# A nanobody against TonB from Segatella copri

The starting design is a 124-residue nanobody, modelled with all three of its complementarity-determining regions (CDRs) against the energy transducer TonB of Segatella copri.

Target sequence: LEKKCKYPIEFQKNNLEAYVAIEYKTDQQGYIVKKRVVICDNKKFKKITMEIFNQVKTLKIATTEKIDTIYFQYKIQGSPTLIHSKVDVKIIGYGYNNKSILMK

Starting nanobody: QVQLVESGGGLVQAGGSLRLSCAASRRISILYVMAWFRQAPGKEREFVAKISWGDGTTTYGDSVKGRFTISRDKGKNTVYLQMDSLKPEDTAVYYCAATFLAFGSVDYNSFSYWGQGTQVTVSS

Co-folded model of the target and the binder:
């Protein structure tokens, strides 16, 4: 199994959250030929989200040309932040003030 | 977020067939992989099959290869598991699962979304 760090530990420790959307286009063979971030409400997450997306950039993901958008949300477990209505990839983190802080 | 609902489970004699369905509550992204896992009493969830939603590429667990077929209908947002030549060892709760393509593997811990499960019982 490949290990993949979805939510950087430093971001989790600081209770950072984000909502990021990537627009992409496939060619007629179904490979990604264009991509860009079109929504990002926390710029610290832009690079890591593109790195996650790029894990599929050499794969065939469709059988024809498509233009579509994929939505990522990074949420700290237990935070008051609501899950957006448009989320394809939900990435859950655990903040520094989680179980151990609550137990005091 | 997507909700997954399995159906088609039941009781069947050894050697028989069943077809499971898993309907998604909304359109499944072409960047997803969909999978079936199963869990017999006292055992960990076991990988059964997976299918890449976009291009239809499939992978099977060794214990079901040649007997089970995973497929999808993109128009109906549904993934299927055709189970043939069923054995008592196939008795389990069958779960539908989904995750982002790059995260998906044969390890159940790599999957983010899960259905409630449907019971399959194969009598001897």
């Amino acid at each position: 199994l490949e290990k993949k760090c979805k939510y950087p530990i430093e971001f989790q420790k600081n209770n950072l959250e984000a909502y990021v959307a990537i627009e992409y286009k496939t060619d007629q063979q179904g490979y990604i030929v264009k991509k860009r971030v079109v929504i990002c409400d926390n710029k610290k997450f832009k690079k890591i989200t593109m790195e996650i997306f790029n894990q599929v950039k050499t794969l065939k993901i469709a059988t024809t040309e498509k233009i579509d958008t994929i939505y990522f949300q990074y949420k700290i477990q237990g935070s008051p932040t609501l899950i957006h209505s448009k989320v394809d990839v939900k990435i859950i983190g655990y903040g520094y003030n989680n179980k151990s802080i609550l137990m005091k | 977020q997507v909700q997954l609902v399995e159906s088609g489970g039941g009781l069947v004699q050894a050697g028989g067939s069943l077809r499971l369905s898993c309907a998604a509550s909304r359109r499944i992204s072409i960047l997803y992989v969909m999978a079936w896992f199963r869990q017999a009493p006292g055992k960990e969830r076991e990988f059964v099959a997976k299918i890449s939603w976009g291009d239809g590429t499939t992978t099977y667990g060794d214990s079901v290869k040649g007997r089970f077929t995973i497929s999808r209908d993109k128009g109906k947002n549904t993934v299927y598991l055709q189970m043939d030549s069923l054995k008592p060892e196939d008795t389990a709760v069958y779960y539908c699962a989904a995750t982002f393509l790059a995260f998906g593997s044969v390890d159940y811990n790599s999957f983010s979304y899960w259905g409630q499960g449907t019971q399959v019982t194969v009598s001897s």

Residues are numbered sequentially along each chain, not by an antibody scheme. In CDR1, Ile30 and Leu31 rest against target Tyr24 and Ile61, while Tyr32 hydrogen-bonds to the backbone of target Asp88. CDR2 places Asp55 against target Lys60. From CDR3, Phe100, Leu101, Ala102 and Phe103 cover a largely nonpolar surface that includes target Ile52, Val56, Leu59 and Val89.

All structures and binding outcomes here come from computed models of the complex, not from measurement. Each mutant is made from, and compared with, the best design so far, called the reference.

## Ser105→Arg

Ser105→Arg in CDR3 is predicted to weaken binding. The serine has no persistent contact with the target, and the mutant cannot be placed with confidence. No lost contact explains the result, though a long cation may be unwelcome near the target's lysine-rich N-terminus.

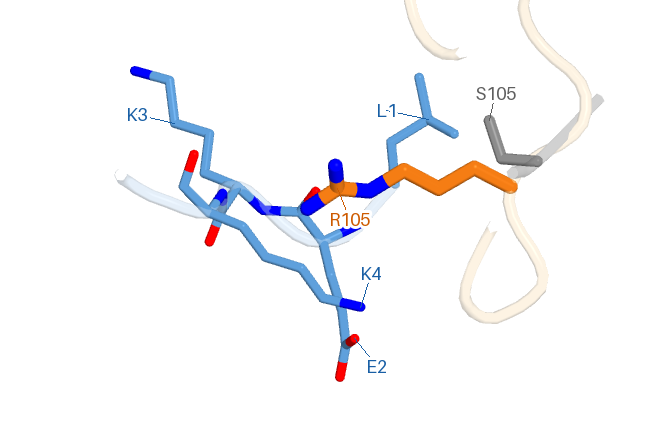
Ser105→Arg laid onto the earlier pose near target Glu2, Lys3 and Lys4, with the old side chain gray, the new one orange and target residues blue. The close-ups each come from a single predicted structure, whose polar contacts are dashed; a bond that most other predictions lack is treated as absent in the text.

## Gly54→Tyr

With Gly54→Tyr in CDR2, predicted affinity is lower. The glycine only grazes target Ile61, Ala62 and Thr63, and the tyrosine mutant has no reliable pose. There may be little room for a ring here, or the loop may need glycine's flexibility.

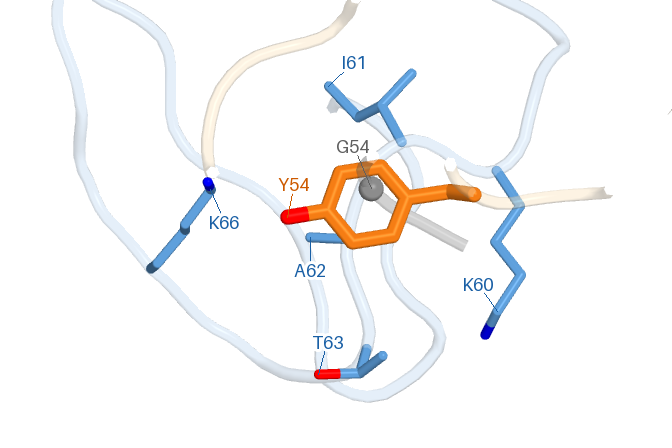
Gly54→Tyr beside target Lys60, Ile61, Ala62, Thr63 and Lys66.

## Phe103→Trp

Phe103→Trp in CDR3 is predicted to strengthen binding, and the mutant becomes the reference. Tryptophan keeps the packing against target Lys6, Ile52 and Val89 and adds a hydrogen bond to target Gln55, which a phenyl ring cannot supply. That gain appears to outweigh changes elsewhere: binder Leu101 loses its packing with target Val56, and binder Lys74 approaches the like charge of target Lys66.

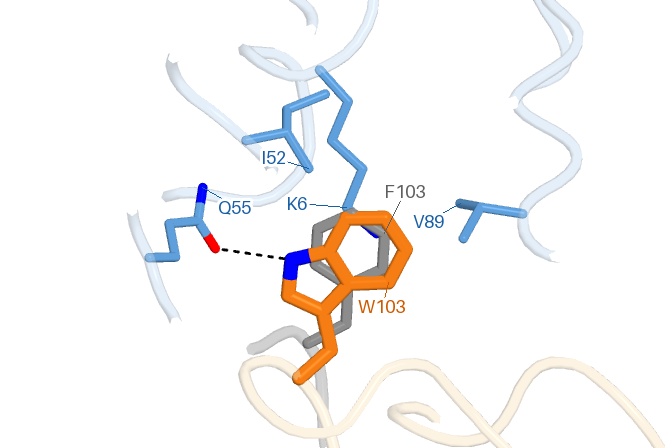
Phe103→Trp among target Lys6, Ile52, Gln55 and Val89.

## Arg27→Asn

Arg27→Asn in CDR1 is predicted to diminish binding sharply. In the reference, the arginine forms a salt bridge with target Asp68; with asparagine, the model finds no convincing arrangement. A short, neutral amide probably lacks both the reach and the charge for this pairing.

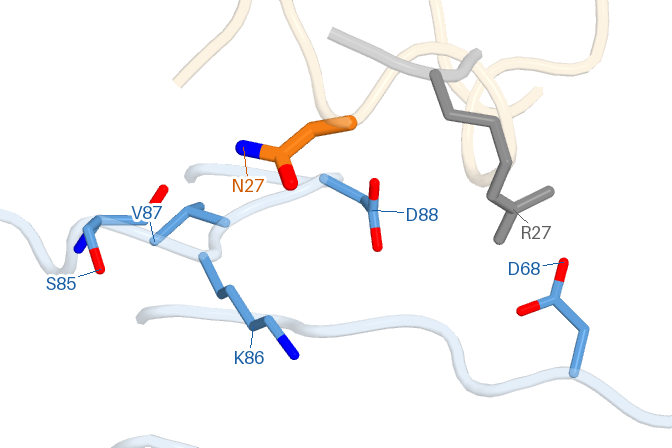
Arg27→Asn laid onto the earlier pose, near target Asp68, Ser85 and Asp88.

## Arg27→Ile

Predicted affinity is much lower with Arg27→Ile. A branched hydrocarbon cannot replace the salt bridge to target Asp68, and the pose is again uncertain. That polar and nonpolar replacements both fare badly suggests that the ion pair helps to position CDR1.

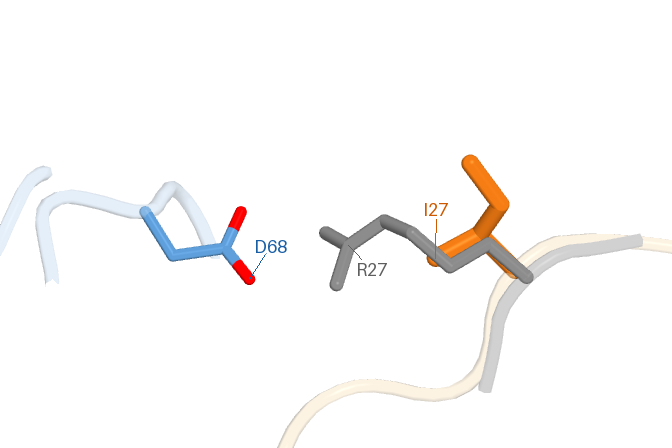
Arg27→Ile laid onto the earlier pose, with target Asp68.

## Trp103→Tyr

Trp103→Tyr is predicted to weaken binding greatly. Tryptophan lies against target Lys6, Ile52 and Val89 while bonding to Gln55, whereas tyrosine yields no dependable complex. Since phenylalanine is accommodated here, smaller size alone is an unlikely cause. Tyrosine's hydroxyl may instead point into nonpolar surface.

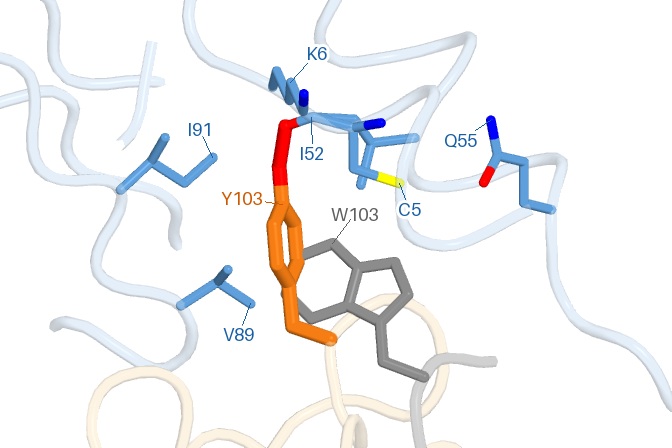
Trp103→Tyr with target Lys6, Ile52, Gln55, Val89 and Ile91.

## Tyr32→Trp

For Tyr32→Trp in CDR1, predicted affinity is far lower. Tyrosine leans on target Asp88 and hydrogen-bonds to its backbone, but the mutant has no well-defined placement. The wider indole may not fit the space beside that target loop.

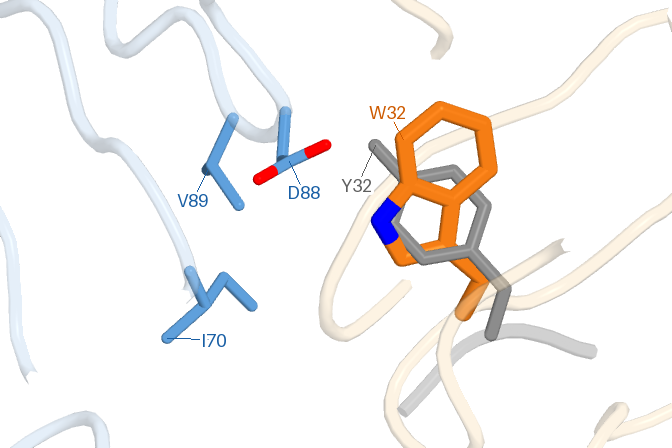
Tyr32→Trp near target Ile70, Asp88 and Val89.

## Gly54→Ser

Gly54→Ser is predicted to diminish binding severely. The glycine's glancing approach to target Ile61, Ala62 and Thr63 gives way to an uncertain pose. Serine is small, so either clearance is very tight or the backbone may adopt a shape that favors glycine.

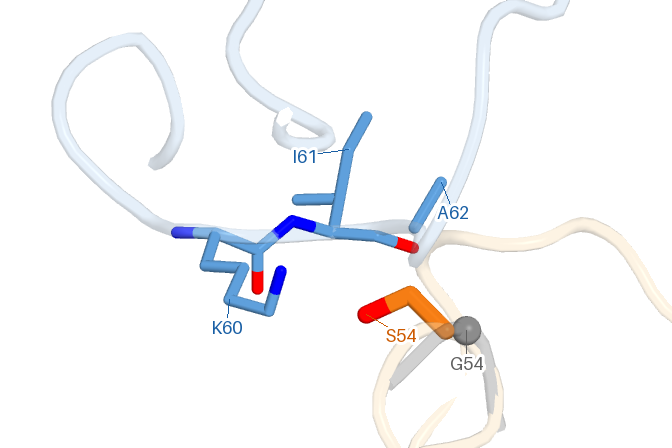
Gly54→Ser laid onto the earlier pose, beside target Lys60, Ile61 and Ala62.

## Phe100→Leu

The CDR3 substitution Phe100→Leu leaves predicted affinity much lower. The ring spans Ile52 and Val56 on the target's helix and Ile70 and Val89 on its strands. The leucine mutant cannot be positioned reliably. Although also hydrophobic, leucine probably offers too little surface to bridge these elements.

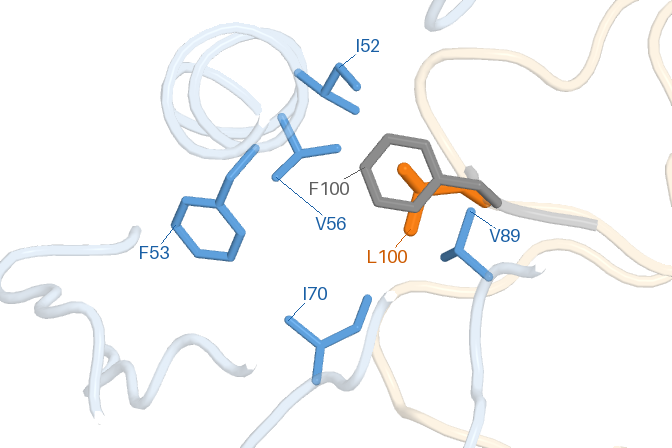
Phe100→Leu among target Ile52, Phe53, Val56, Ile70 and Val89.

## Tyr113→Met

Tyr113→Met in CDR3 leaves predicted affinity essentially unchanged, and the reference keeps tyrosine. Methionine gives up the hydrogen bond to the backbone of target Asp88 and makes no lasting contact of its own. Binder Gln1 also loses its bond to target Lys90, but binder Trp103 gains packing against target Ile91, which may compensate.

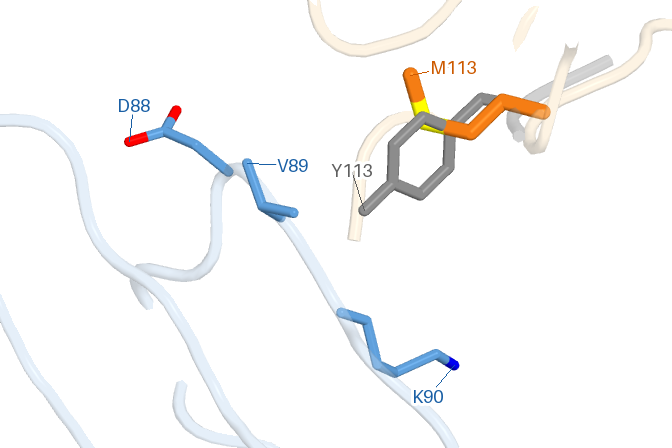
Tyr113→Met near target Asp88, Val89 and Lys90.

## Asp55→Thr

Asp55→Thr in CDR2 is predicted to boost binding and is carried forward alongside Trp103. Aspartate rests against target Lys60 and Ala62 without forming a salt bridge. Threonine retains those contacts and also reaches target Ile61. Its methyl group plausibly suits this partly nonpolar loop, and a neutral side chain costs less to withdraw from water.

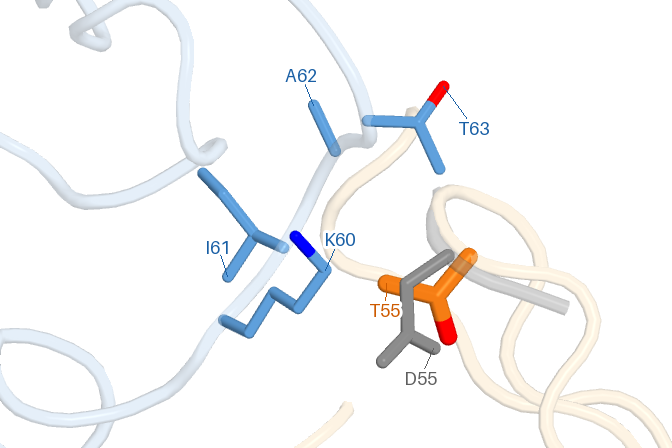
Asp55→Thr beside target Lys60, Ile61, Ala62 and Thr63.

## Trp103→Asp

With Trp103→Asp, predicted affinity is far lower. Aspartate finds a salt bridge with target Lys4 but forfeits the packing against target Lys6, Ile52 and Val89 and the bond to Gln55. Binder Ala102 also parts from target Gln55. The new ion pair seems a poor exchange for broad aromatic contact.

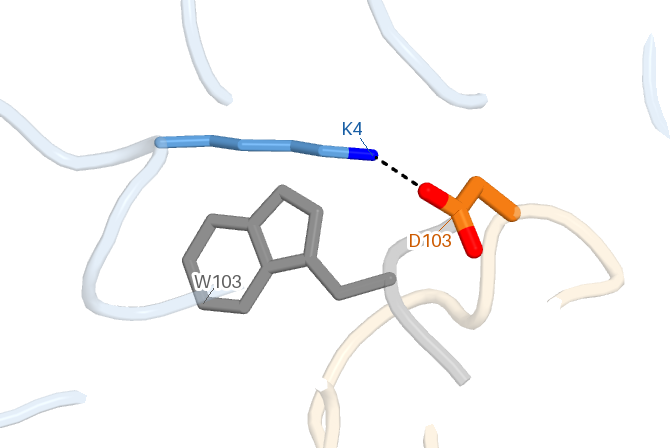
Trp103→Asp with target Lys4, the old binder laid onto the new pose.

## Ala102→Arg

Ala102→Arg in CDR3 is predicted to weaken binding substantially. Arginine preserves alanine's contact with target Gln55 and even adds a hydrogen bond to that residue's backbone, so the contacts do not explain the loss. Confining a long, charged side chain may carry a cost of its own.

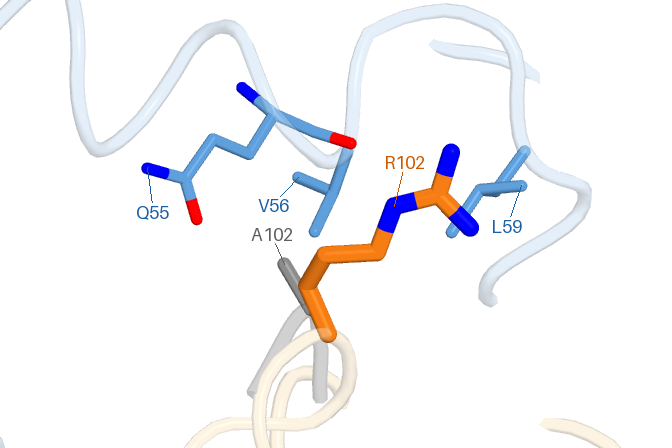
Ala102→Arg beside target Gln55, Val56 and Leu59.

## Tyr32→Phe

Tyr32→Phe is predicted to strengthen binding greatly, and it joins Thr55 and Trp103 in the reference. Removing the hydroxyl sacrifices the hydrogen bond to the backbone of target Asp88, yet the ring stays against that residue and now meets target Val89. Taken with the tryptophan result, this suggests a site suited to a compact, nonpolar ring, where the hydroxyl's bond does not repay the cost of shedding water.

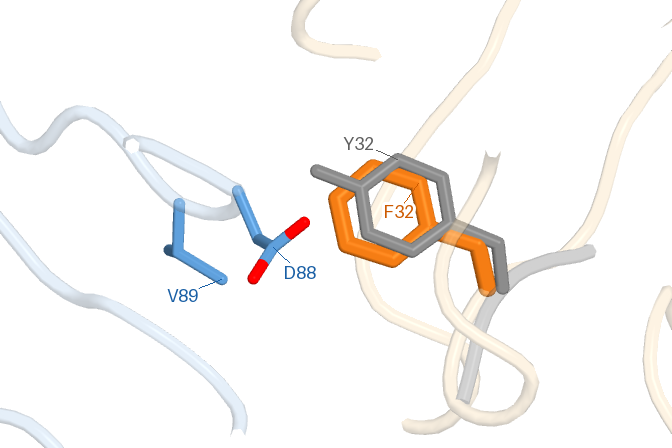
Tyr32→Phe with target Asp88 and Val89.

## Gly54→Met

Predicted affinity is much lower for Gly54→Met. Where glycine skims target Ile61, Ala62 and Thr63, methionine gives no trustworthy pose. Aromatic, small polar and flexible nonpolar side chains all fare poorly, which points to a need for glycine itself.

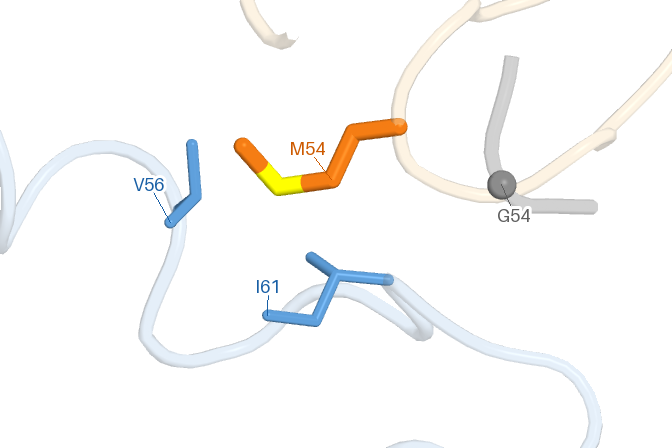
Gly54→Met near target Val56 and Ile61.

## Tyr113→Thr

Tyr113→Thr is predicted to diminish binding markedly. In the current reference, tyrosine hydrogen-bonds to the target backbone at Asp88 and Lys90; the threonine mutant's placement is unresolved. Lost bonding may not be the whole cause, since methionine is tolerated in an earlier background. Threonine's short, branched shape may disturb CDR3, or tyrosine may matter more in this background.

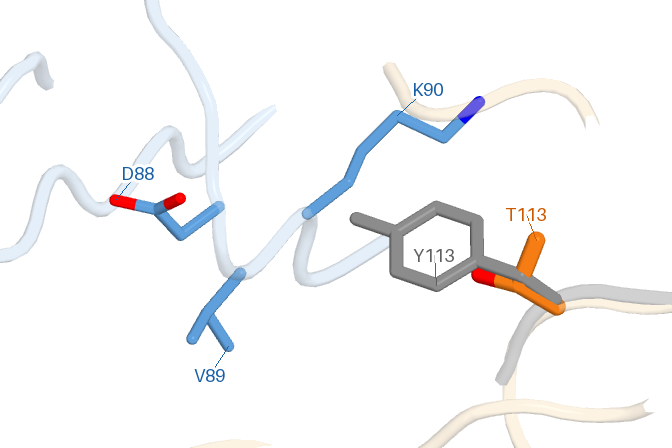
Tyr113→Thr laid onto the earlier pose, near target Asp88, Val89 and Lys90.

## Leu101→Val

With Leu101→Val in CDR3, predicted affinity is about the same, so leucine stays. Leucine sits against target Leu59, while the shorter valine only brushes target Val56 and Leu59. Close packing at this position appears to contribute little.

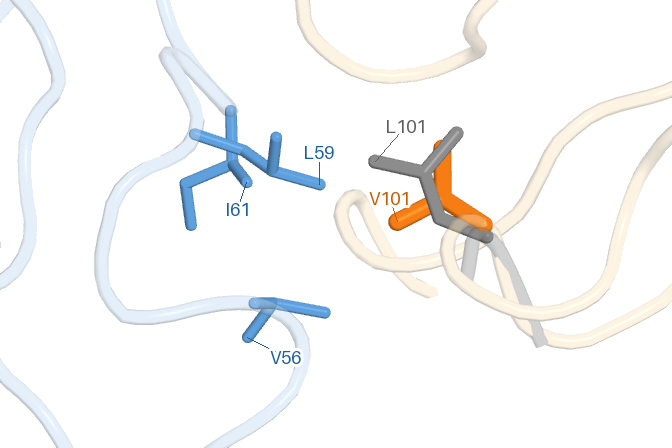
Leu101→Val beside target Val56, Leu59 and Ile61.

## Arg27→Lys

Arg27→Lys is predicted to weaken binding sharply. Lysine keeps the positive charge but loses the salt bridge to target Asp68, lying instead against target Glu2 in a shifted pose. Hydrogen bonds from binder Gln1 to target Lys90 and from binder Arg26 to the backbone of target Ser85 disappear, as does the contact of binder Phe32 with target Val89. Arginine's reach and forked guanidinium group therefore seem to matter beyond charge alone.

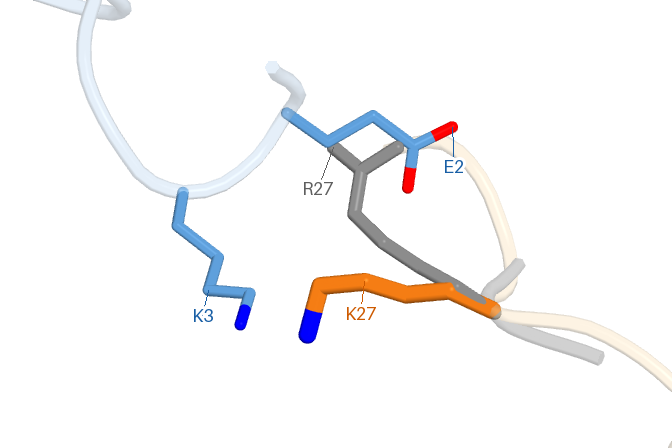
Arg27→Lys with target Glu2 and Lys3, the old binder laid onto the new pose.

## Tyr32→Phe/Asp55→Thr/Phe103→Trp

The best design overall carries Tyr32→Phe/Asp55→Thr/Phe103→Trp. Its predicted affinity is much higher than that of the starting nanobody, and its interface is modelled with confidence.

Final nanobody: QVQLVESGGGLVQAGGSLRLSCAASRRISILFVMAWFRQAPGKEREFVAKISWGTGTTTYGDSVKGRFTISRDKGKNTVYLQMDSLKPEDTAVYYCAATFLAWGSVDYNSFSYWGQGTQVTVSS

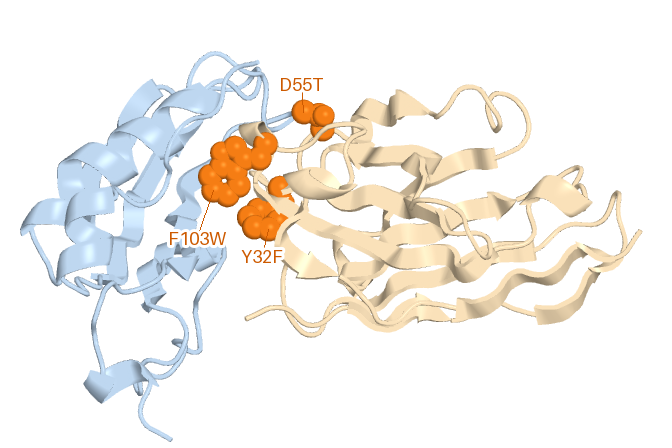
The whole final complex, with the target pale blue, the binder pale orange and the side chains that differ from the start as orange spheres.

## What this target wants from a binder

The predictions favor aromatic side chains fitted closely to the target's nonpolar surface. Binder position 100 prefers phenylalanine to leucine for bridging helix and strands. Position 103 does best with tryptophan, which covers target Ile52, Val89 and Ile91 while bonding to Gln55, and position 32 with phenylalanine against target Asp88 and Val89. Binder Ile30 and Leu31 extend the nonpolar contact, although no mutant tests them.

Around this core, the models favor arginine at binder position 27 to pair with target Asp68, glycine at 54, threonine at 55 and a small alanine at 102. There is some latitude at 101, which accepts valine, and at 113, where methionine matches tyrosine in the background tested but threonine fares badly.

The substitutions to avoid, by these predictions, are those that add a side chain at 54, enlarge the ring at 32, put tyrosine or aspartate at 103, place arginine at 102 or replace it at 27, even with lysine. Shape and nonpolar fit appear to be better guides here than the mere addition of a hydrogen bond or salt bridge.